# Nanobody variants against the enamine deaminase RidA

The target is the enamine deaminase RidA from Actinomycetes.

Target sequence: MRIERFNPPGLQPTRGVTHVVRTTGGSTLHLSGQGAYNAENRLVGPGDYYAQCTQAFANVVTALEAAGATFADVVKATYYVVGLNQESLRQFSRALHEVPGYSPDRPPASTMIGVAALAYDEMLVEFDVTAVLP

Starting nanobody, numbered sequentially along the chain: QVQLVESGGGLVQAGGTLKLSCAASGSIDSFQNLAWYRQAPGKQRELVASITKYDRTAYADSVKGRFTISKDNAENTLYLRMNSLKPEDTAVYYCKAVELKGGVAYVYWGQGTQVTVSS

The two are predicted to dock like this:
């Protein structure tokens, strides 16, 4: 299994993303979107972007662990945020940099999208990731 | 079904070293993931370090460069070597294992071992 990361010089300098991630061989893990729900199906951190991002990332890690992966194996991520602005982005970035296995030097190919709503009123974030394993 | 028993905790001065052990009642080669979590008083349990069946490791940013996770397949034991300990590392440390059987993920926790770092 091979994972190649490159940022072509004709594209903008990266800010927390890798422009192109090519994967060859291995298994592909597709995770369902993860919100800030705990194992008892209660939302952690109502109204709190940092707490919800932290819980949602912990849920991503839990799903990856069950498949024998870590966050370092994530190759593509789409981040959905209700009320995306400079403050919610700062809280997101703070939580992301605390995720075990995340490296700012080798980030996934990433998209962040501000949305009007998520499936439940209290949800501020939902994270959709793809990982690759040998 | 699977039993995990932590040991090696204790009281240590800041800057010190401890090595935690987690003995499993069965082969650790088959587990999807083995991990150390910790819980300080008044805080939620957090992932400290993990190692997968493919020997991929991940570390919390707060412990990178200071802690090392490893496993010994012959002894069915997971380890955490903790160097340069800080008072902020004071917590109960838990061993976690994840086993995938018949498409179902089973999660096992140890009882925990206390680590106290004095200034």
């Amino acid at each position: 299994m091979r994972i190649e990361r490159f940022n072509p010089p004709g594209l903008q300098p990266t800010r927390g993303v890798t422009h192109v991630v090519r994967t060859t061989g291995g298994s592909t893990l597709h995770l369902s979107g993860q919100g800030a729900y705990n194992a008892e199906n209660r939302l952690v951190g109502p109204g709190d972007y940092y707490a919800q991002c932290t819980q949602a990332f912990a849920n991503v890690v839990t799903a990856l662990e069950a498949a024998g992966a870590t966050f370092a194996d994530v190759v593509k991520a789409t981040y959905y945020v209700v009320g995306l602005n400079q403050e919610s982005l700062r809280q997101f970035s703070r939580a992301l940099h605390e995720v075990p296995g995340y490296s700012p030097d080798r980030p996934p190919a990433s998209t962040m999208i501000g949305v009007a709503a998520l499936a439940y009123d209290e949800m501020l974030v939902e994270f959709d990731v793809t990982a690759v394993l040998p | 079904q699977v039993q995990l028993v932590e040991s090696g905790g204790g009281l240590v001065q800041a800057g010190g070293t401890l090595k935690l052990s987690c003995a499993a009642s069965g082969s650790i080669d088959s587990f999807q993931n083995l991990a150390w979590y910790r819980q300080a008083p008044g805080k939620q349990r957090e992932l400290v370090a993990s190692i997968t069946k493919y020997d991929r490791t991940a570390y919390a940013d707060s412990v990178k460069g200071r802690f090392t996770i490893s496993k010994d397949n012959a002894e069915n034991t997971l380890y955490l070597r903790m160097n340069s300990l800080k008072p902020e590392d004071t917590a109960v440390y838990y061993c976690k294992a994840v086993e995938l059987k018949g498409g179902v993920a089973y999660v096992y926790w140890g009882q925990g071992t206390q680590v106290t770092v004095s200034s």

However plausible they look, the structures and binding effects described here are computed, not measured.

## Variant 1

Q: Give a verdict on mutating the binder's tyrosine 54 to glutamine and tyrosine 59 to histidine: tighter, looser, or the same predicted binding?

A: About the same. In CDR2, Tyr54 rests against the target's Leu133 and Pro134, whereas Gln54 finds no lasting partner. His59, like Tyr59, only grazes target Pro100 and Gly101. Elsewhere, binder Gln32 and Thr52 lose hydrogen bonds to the target backbone while Asn33 and Arg56 gain them, which may compensate. The starting design remains the baseline, the best design so far, on which each new variant is built.

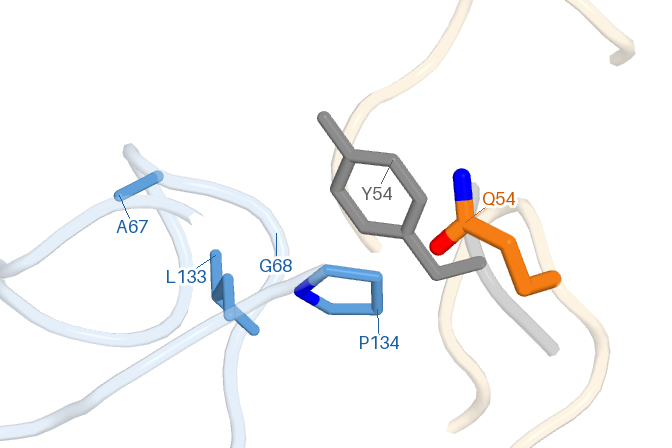
Binder tyrosine 54 to glutamine near target Leu133 and Pro134, with the old side chain gray, the new one orange and target residues blue. Here and below, any dashes link polar atoms that lie close in one sampled model; a bond that most other predictions lack is treated as absent in the text.

## Variant 2

Q: Does mutating binder threonine 52 to tyrosine compromise predicted binding relative to the baseline?

A: Yes, severely. Thr52, in CDR2, lies against the target's loop residues Gly68 and Ala69 and hydrogen-bonds to the Gly68 backbone. With tyrosine, no reliable binding arrangement emerges. An aromatic ring is probably too large for a spot so close to the target's main chain. The baseline stands.

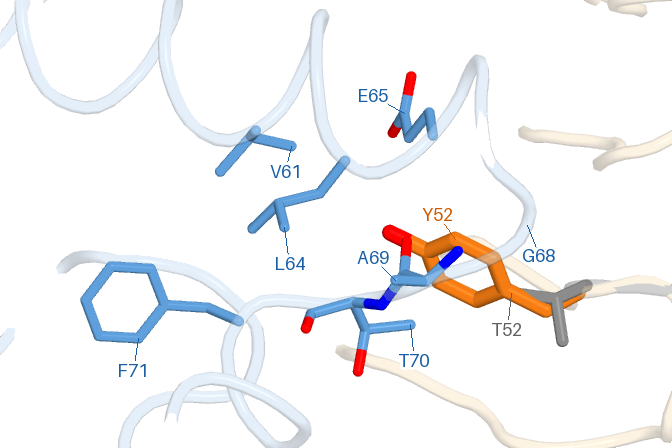
Binder threonine 52 to tyrosine, overlaid on the baseline pose near target Gly68, Ala69 and Thr70.

## Variant 3

Q: Tell me whether mutating binder leucine 100 to phenylalanine affects how it binds the target.

A: It seems to: predicted binding weakens. Leu100, in CDR3, only brushes Ala66 on a target helix, yet the phenylalanine variant cannot be placed with confidence. So light a contact does not explain the loss. Leu100 stays.

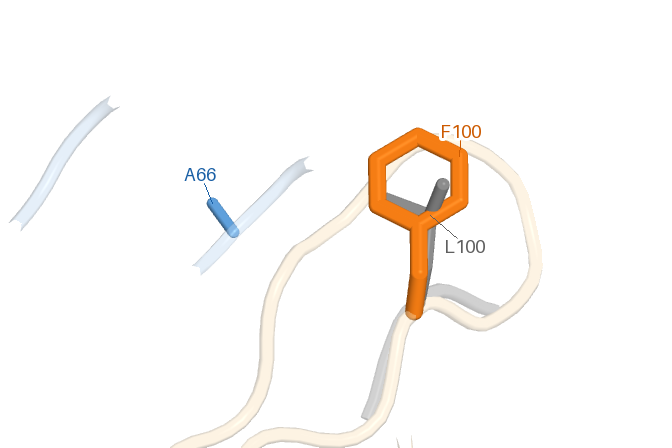
Binder leucine 100 to phenylalanine, beside target Ala66.

## Variant 4

Q: Would mutating threonine 52 to tryptophan strengthen the binder's grip on the target?

A: No, the modelled grip is far weaker. Threonine's close fit against target Gly68 and Ala69 gives way to an uncertain complex. Tryptophan is larger still than tyrosine, so crowding against this loop is again the likely cause. The mutation is dropped.

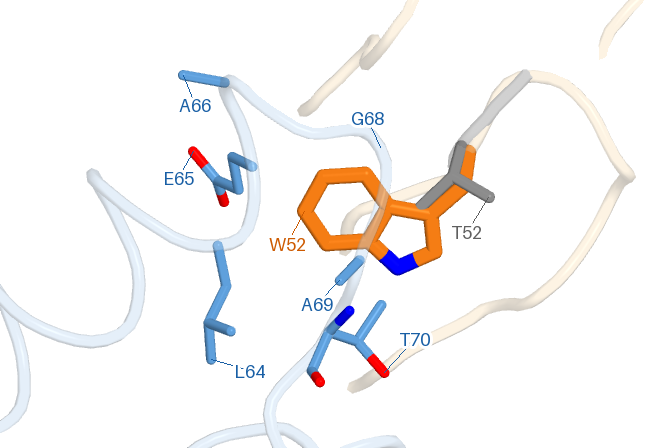
Binder threonine 52 to tryptophan, overlaid on the baseline pose near target Glu65, Gly68 and Ala69.

## Variant 5

Q: Give a verdict on mutating binder asparagine 33 to aspartate and threonine 52 to valine: tighter, looser, or the same?

A: Much looser, by prediction, with no dependable pose. Asn33, in CDR1, sits against target Glu65, where aspartate would bring two negative charges together. Valine keeps threonine's size but lacks the hydroxyl for bonding to the target's Gly68 backbone. Either mutation could be responsible, and neither is kept.

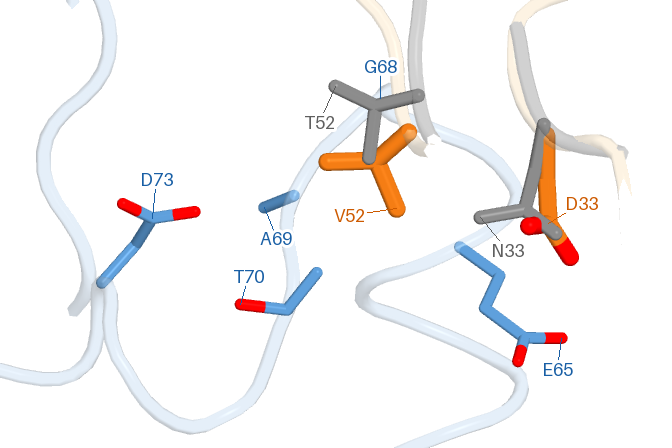
Binder threonine 52 to valine and asparagine 33 to aspartate, overlaid on the baseline pose near target Glu65, Gly68 and Ala69.

## Variant 6

Q: Does mutating binder asparagine 33 to leucine and threonine 52 to tryptophan compromise binding relative to the baseline?

A: Yes, predicted binding drops sharply. Asn33 meets target Glu65 and Thr52 meets the loop just beyond it, but their replacements have no trustworthy contacts. Trp52 causes a large loss by itself, so this variant says little about leucine at position 33. The baseline is unchanged.

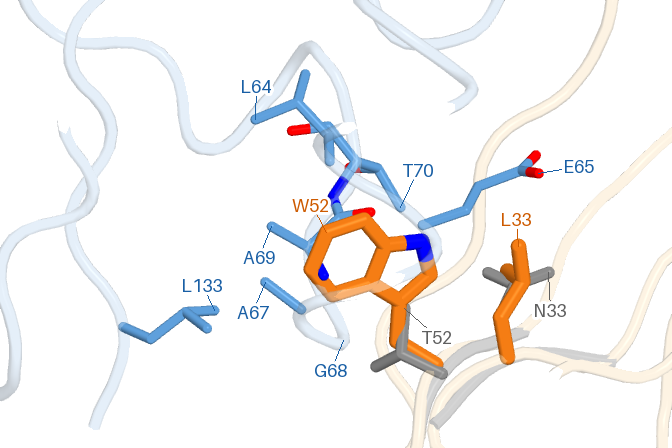
Binder threonine 52 to tryptophan and asparagine 33 to leucine, overlaid on the baseline pose near target Glu65, Gly68 and Thr70.

## Variant 7

Q: Tell me whether mutating binder tyrosine 54 to methionine and arginine 56 to tyrosine affects binding.

A: It seems to: computed binding weakens greatly, and the binder's placement becomes unclear. Tyr54 leans on target Leu133 and Pro134, while Arg56, also in CDR2, forms a salt bridge with target Asp73. Neutral tyrosine cannot replace that charge pair, a plausible cause of the loss, although Met54 may contribute. Both mutations are discarded.

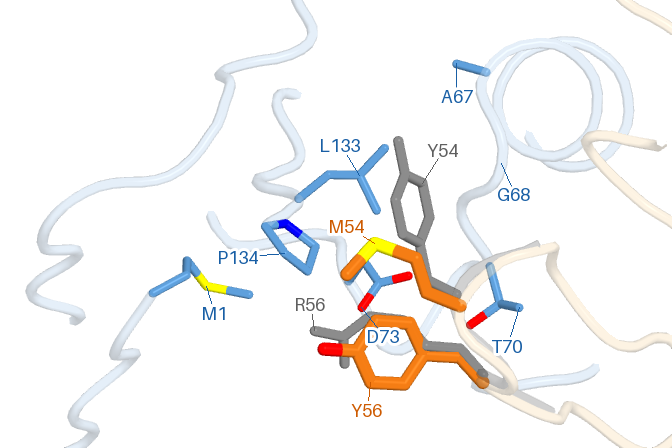
Binder arginine 56 to tyrosine and tyrosine 54 to methionine, overlaid on the baseline pose near target Asp73, Leu133 and Pro134.

## Variant 8

Q: Would mutating alanine 58 to lysine and tyrosine 59 to arginine strengthen the binder's grip?

A: No, it is expected to weaken the grip greatly. In CDR2, the small Ala58 fits against target Thr70, and Tyr59 skims target Pro100 and Gly101. With two long, positive side chains there, no convincing complex forms. Lysine may lack room, but its effect cannot be separated from arginine's. The baseline holds.

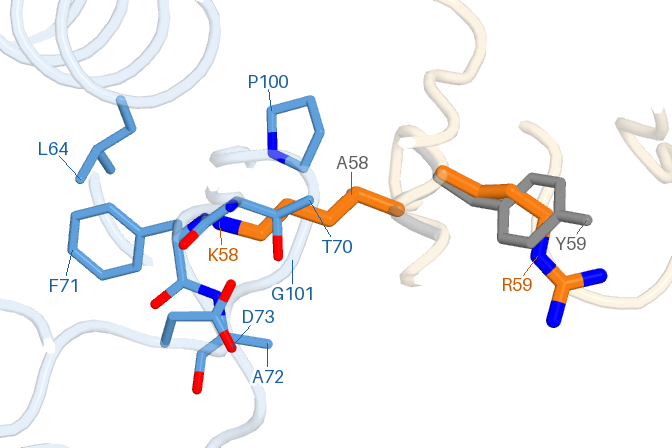
Binder alanine 58 to lysine and tyrosine 59 to arginine, overlaid on the baseline pose near target Thr70, Pro100 and Gly101.

## Variant 9

Q: Give a verdict on mutating binder tyrosine 59 to leucine and alanine 105 to glycine: tighter, looser, or the same predicted binding?

A: Looser. Both residues are peripheral: Tyr59 makes glancing contact with target Pro100 and Gly101, as does Ala105, in CDR3, with target Ala66. The variant has no well-defined pose, and those faint contacts do not show why. Glycine might make CDR3 more flexible, but neither mutation is tested alone. Neither carries forward.

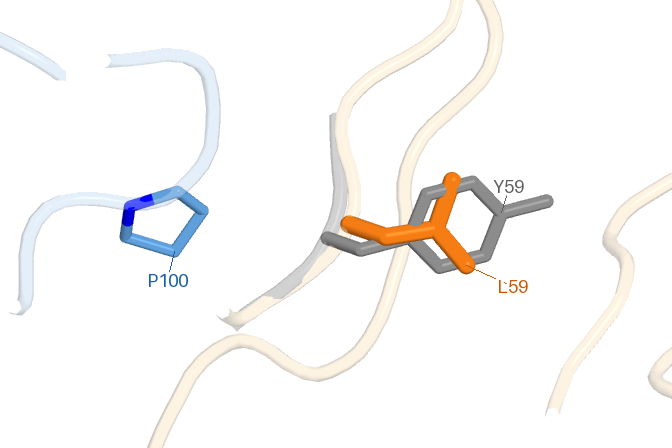
Binder tyrosine 59 to leucine, beside target Pro100.

## Variant 10

Q: Does mutating binder tyrosine 59 to aspartate compromise binding relative to the baseline?

A: No, it roughly matches the baseline in the prediction. Asp59 touches target Pro100 and Gly101 as lightly as tyrosine does, suggesting that the ring adds little. Binder Thr52 loses its hydrogen bond to target Gly68 at no clear cost, so its fit may matter more than that bond. With no gain, Tyr59 stays.

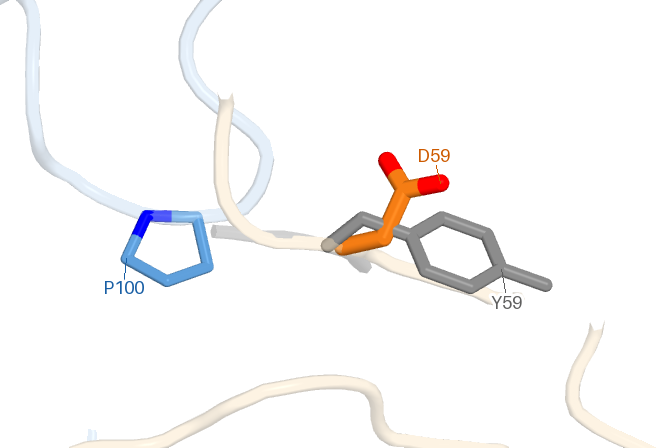
Binder tyrosine 59 to aspartate, beside target Pro100.

## Variant 11

Q: Tell me whether mutating binder tyrosine 54 to phenylalanine and threonine 57 to isoleucine affects binding.

A: It seems to: predicted binding improves. Where Tyr54 contacts target Leu133 and Pro134, Phe54 settles against Gly68 and Leu133. A ring without a hydroxyl may suit this largely nonpolar patch between a loop and a strand. Ile57, also in CDR2, only grazes target Thr70, just as Thr57 does. Neither mutation can take sole credit, and both enter the new baseline.

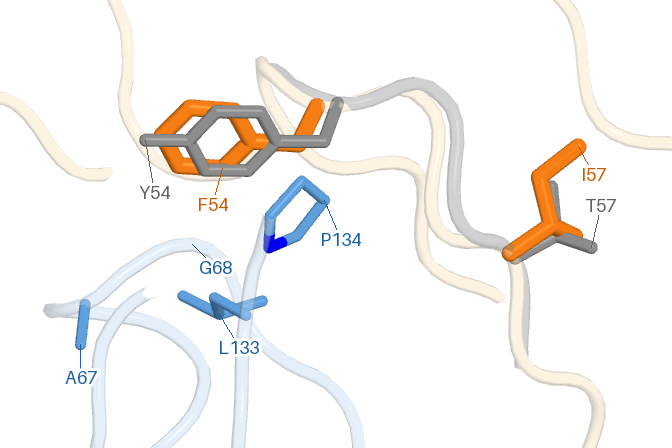
Binder tyrosine 54 to phenylalanine and threonine 57 to isoleucine, with target Gly68, Leu133 and Pro134.

## Variant 12

Q: Would mutating arginine 56 to serine and valine 98 to tyrosine strengthen the binder's grip?

A: No, the predicted grip is far weaker, and the new contacts cannot be trusted. Arg56 reaches target Leu133 and forms the salt bridge with Asp73, which short, neutral serine cannot reproduce. Val98, in CDR3, nestles against target Ala66, where tyrosine may crowd the helix. Either could account for the loss, and the baseline stands.

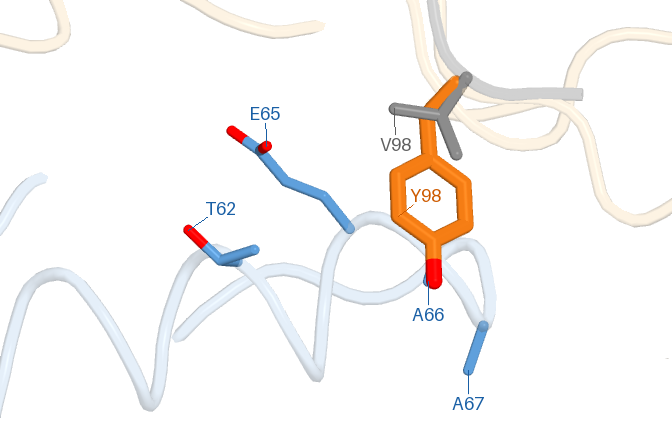
Binder valine 98 to tyrosine, overlaid on the baseline pose near target Thr62, Glu65 and Ala66.

## Variant 13

Q: Give a verdict on mutating binder asparagine 33 to valine and leucine 34 to valine: tighter, looser, or the same?

A: Tighter, as modelled. In CDR1, Val33 lies against target Glu65 just as Asn33 does, and position 34 has no persistent target contact before or after. The contacts therefore leave the gain unexplained. Val33 may better suit the glutamate's carbon chain, or Val34 may adjust the loop from within. Both join the baseline.

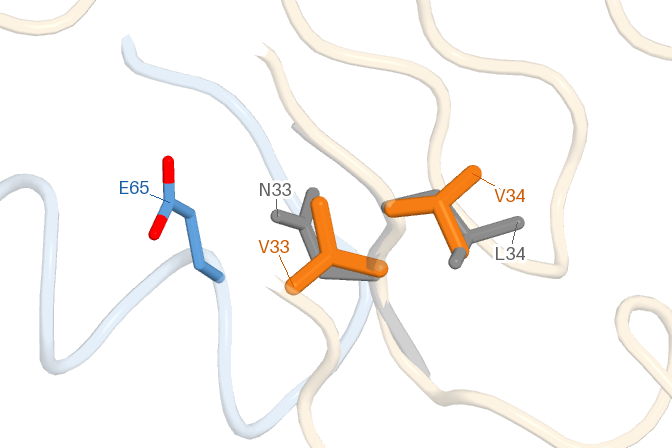
Binder asparagine 33 to valine and leucine 34 to valine, with target Glu65.

## Variant 14

Q: Does mutating binder valine 33 to lysine and valine 98 to tyrosine compromise predicted binding relative to the baseline?

A: Yes, heavily. The two valines rest on the target's helical Glu65 and Ala66, respectively, and their larger replacements leave the pose unresolved. Lysine could in principle pair with glutamate, but space may be short. Tyr98 now features in two large losses, which makes it suspect, although it never appears alone. The valines stay.

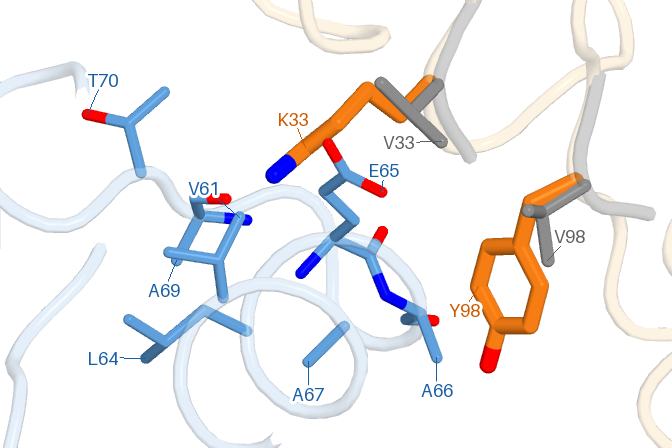
Binder valine 33 to lysine and valine 98 to tyrosine, overlaid on the baseline pose near target Glu65 and Ala66.

## Variant 15

Q: Tell me whether mutating binder lysine 96 to tyrosine and valine 98 to glycine affects binding.

A: It seems to: computed binding falls steeply, with no credible bound arrangement. In CDR3, Lys96 forms a salt bridge with target Glu65, and Val98 covers the adjacent Ala66. Tyrosine removes the charge and glycine removes the side chain, so both holds on the helix are probably lost, though the cost of each is unknown. The baseline is retained.

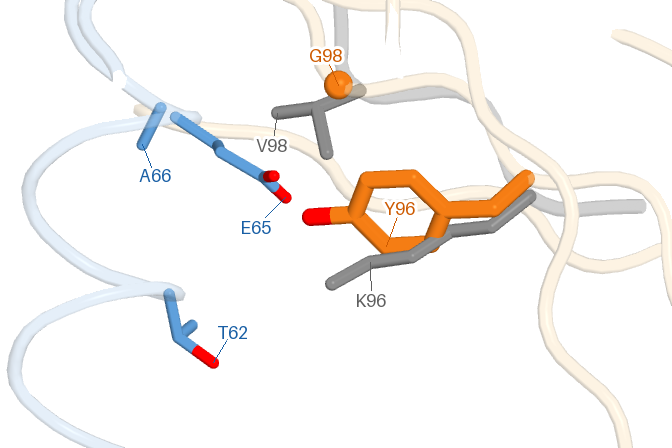
Binder lysine 96 to tyrosine and valine 98 to glycine, with target Thr62, Glu65 and Ala66.

## Variant 16

Q: Would mutating arginine 56 to tryptophan strengthen the binder's grip?

A: No, it greatly weakens the predicted grip. Arg56 lies along target Asp73 and pairs with its charge, whereas the tryptophan variant finds no secure position. This single mutation shows that position 56 matters in its own right. Bulk may contribute, but loss of the salt bridge is the explanation that also fits the tyrosine and serine variants. Arg56 stays.

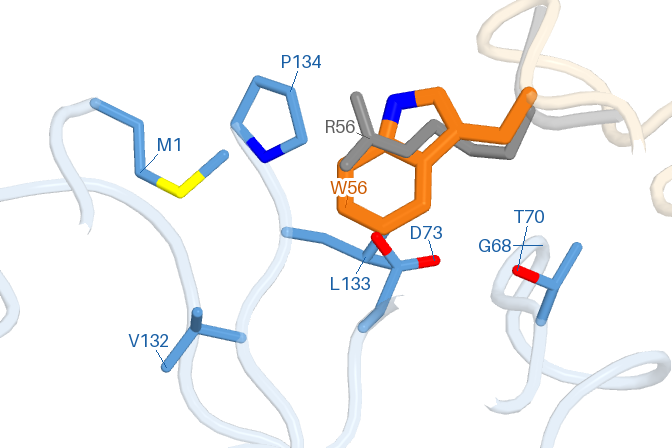
Binder arginine 56 to tryptophan, overlaid on the baseline pose near target Thr70, Asp73 and Leu133.

## Variant 17

Q: Give a verdict on mutating binder serine 50 to histidine: tighter, looser, or the same predicted binding?

A: Tighter. Ser50, in CDR2, scarcely reaches target Glu65 and Thr70. His50 presses against both and hydrogen-bonds to Glu65. Its ring appears to fill space that serine leaves open while giving the carboxylate another polar partner. This variant becomes the baseline.

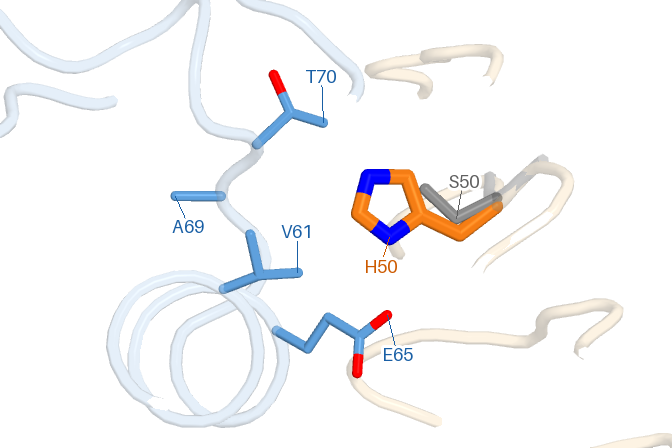
Binder serine 50 to histidine, with target Glu65 and Thr70.

## The best design

Variant 17 is the best overall, with far better predicted binding than the starting nanobody. It carries asparagine 33 to valine, leucine 34 to valine, serine 50 to histidine, tyrosine 54 to phenylalanine and threonine 57 to isoleucine.

Final sequence: QVQLVESGGGLVQAGGTLKLSCAASGSIDSFQVVAWYRQAPGKQRELVAHITKFDRIAYADSVKGRFTISKDNAENTLYLRMNSLKPEDTAVYYCKAVELKGGVAYVYWGQGTQVTVSS

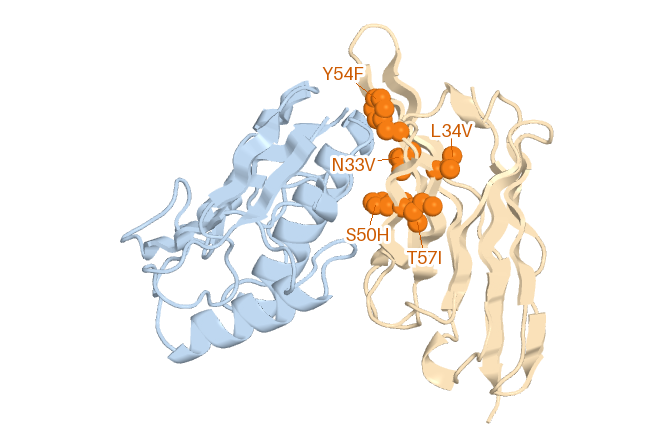
The whole final complex, with the target pale blue, the binder pale orange and the side chains that differ from the start as orange spheres.

## What this target wants from a binder

The predictions favor a binder that satisfies two acidic target residues. Glu65 takes a salt bridge from binder Lys96 and hydrogen bonds from His50 and the framework's Tyr37, with compact Val33 alongside. Target Asp73 pairs with the long, positive side chain of binder Arg56.

Around those anchors, they favor a close fit. Small side chains at binder positions 52 and 58 lie against the target loop from Gly68 to Thr70, and a nonpolar ring at binder position 54 spans target Gly68 and Leu133. Target Ala66 is covered by the binder's compact Val98 and by Gln32, which also hydrogen-bonds to its backbone. The framework's Leu47 adds a nonpolar contact with target Pro100.

The predictions argue against large aromatics at binder position 52, giving up the charge at 56, and phenylalanine at 100. With less certainty, because the evidence comes from paired mutations, they also disfavor a charge at 33, valine at 52, lysine at 58, and replacing Lys96 or Val98. Binder position 59 accepts aspartate, but none of the substitutions tried there brings a predicted gain.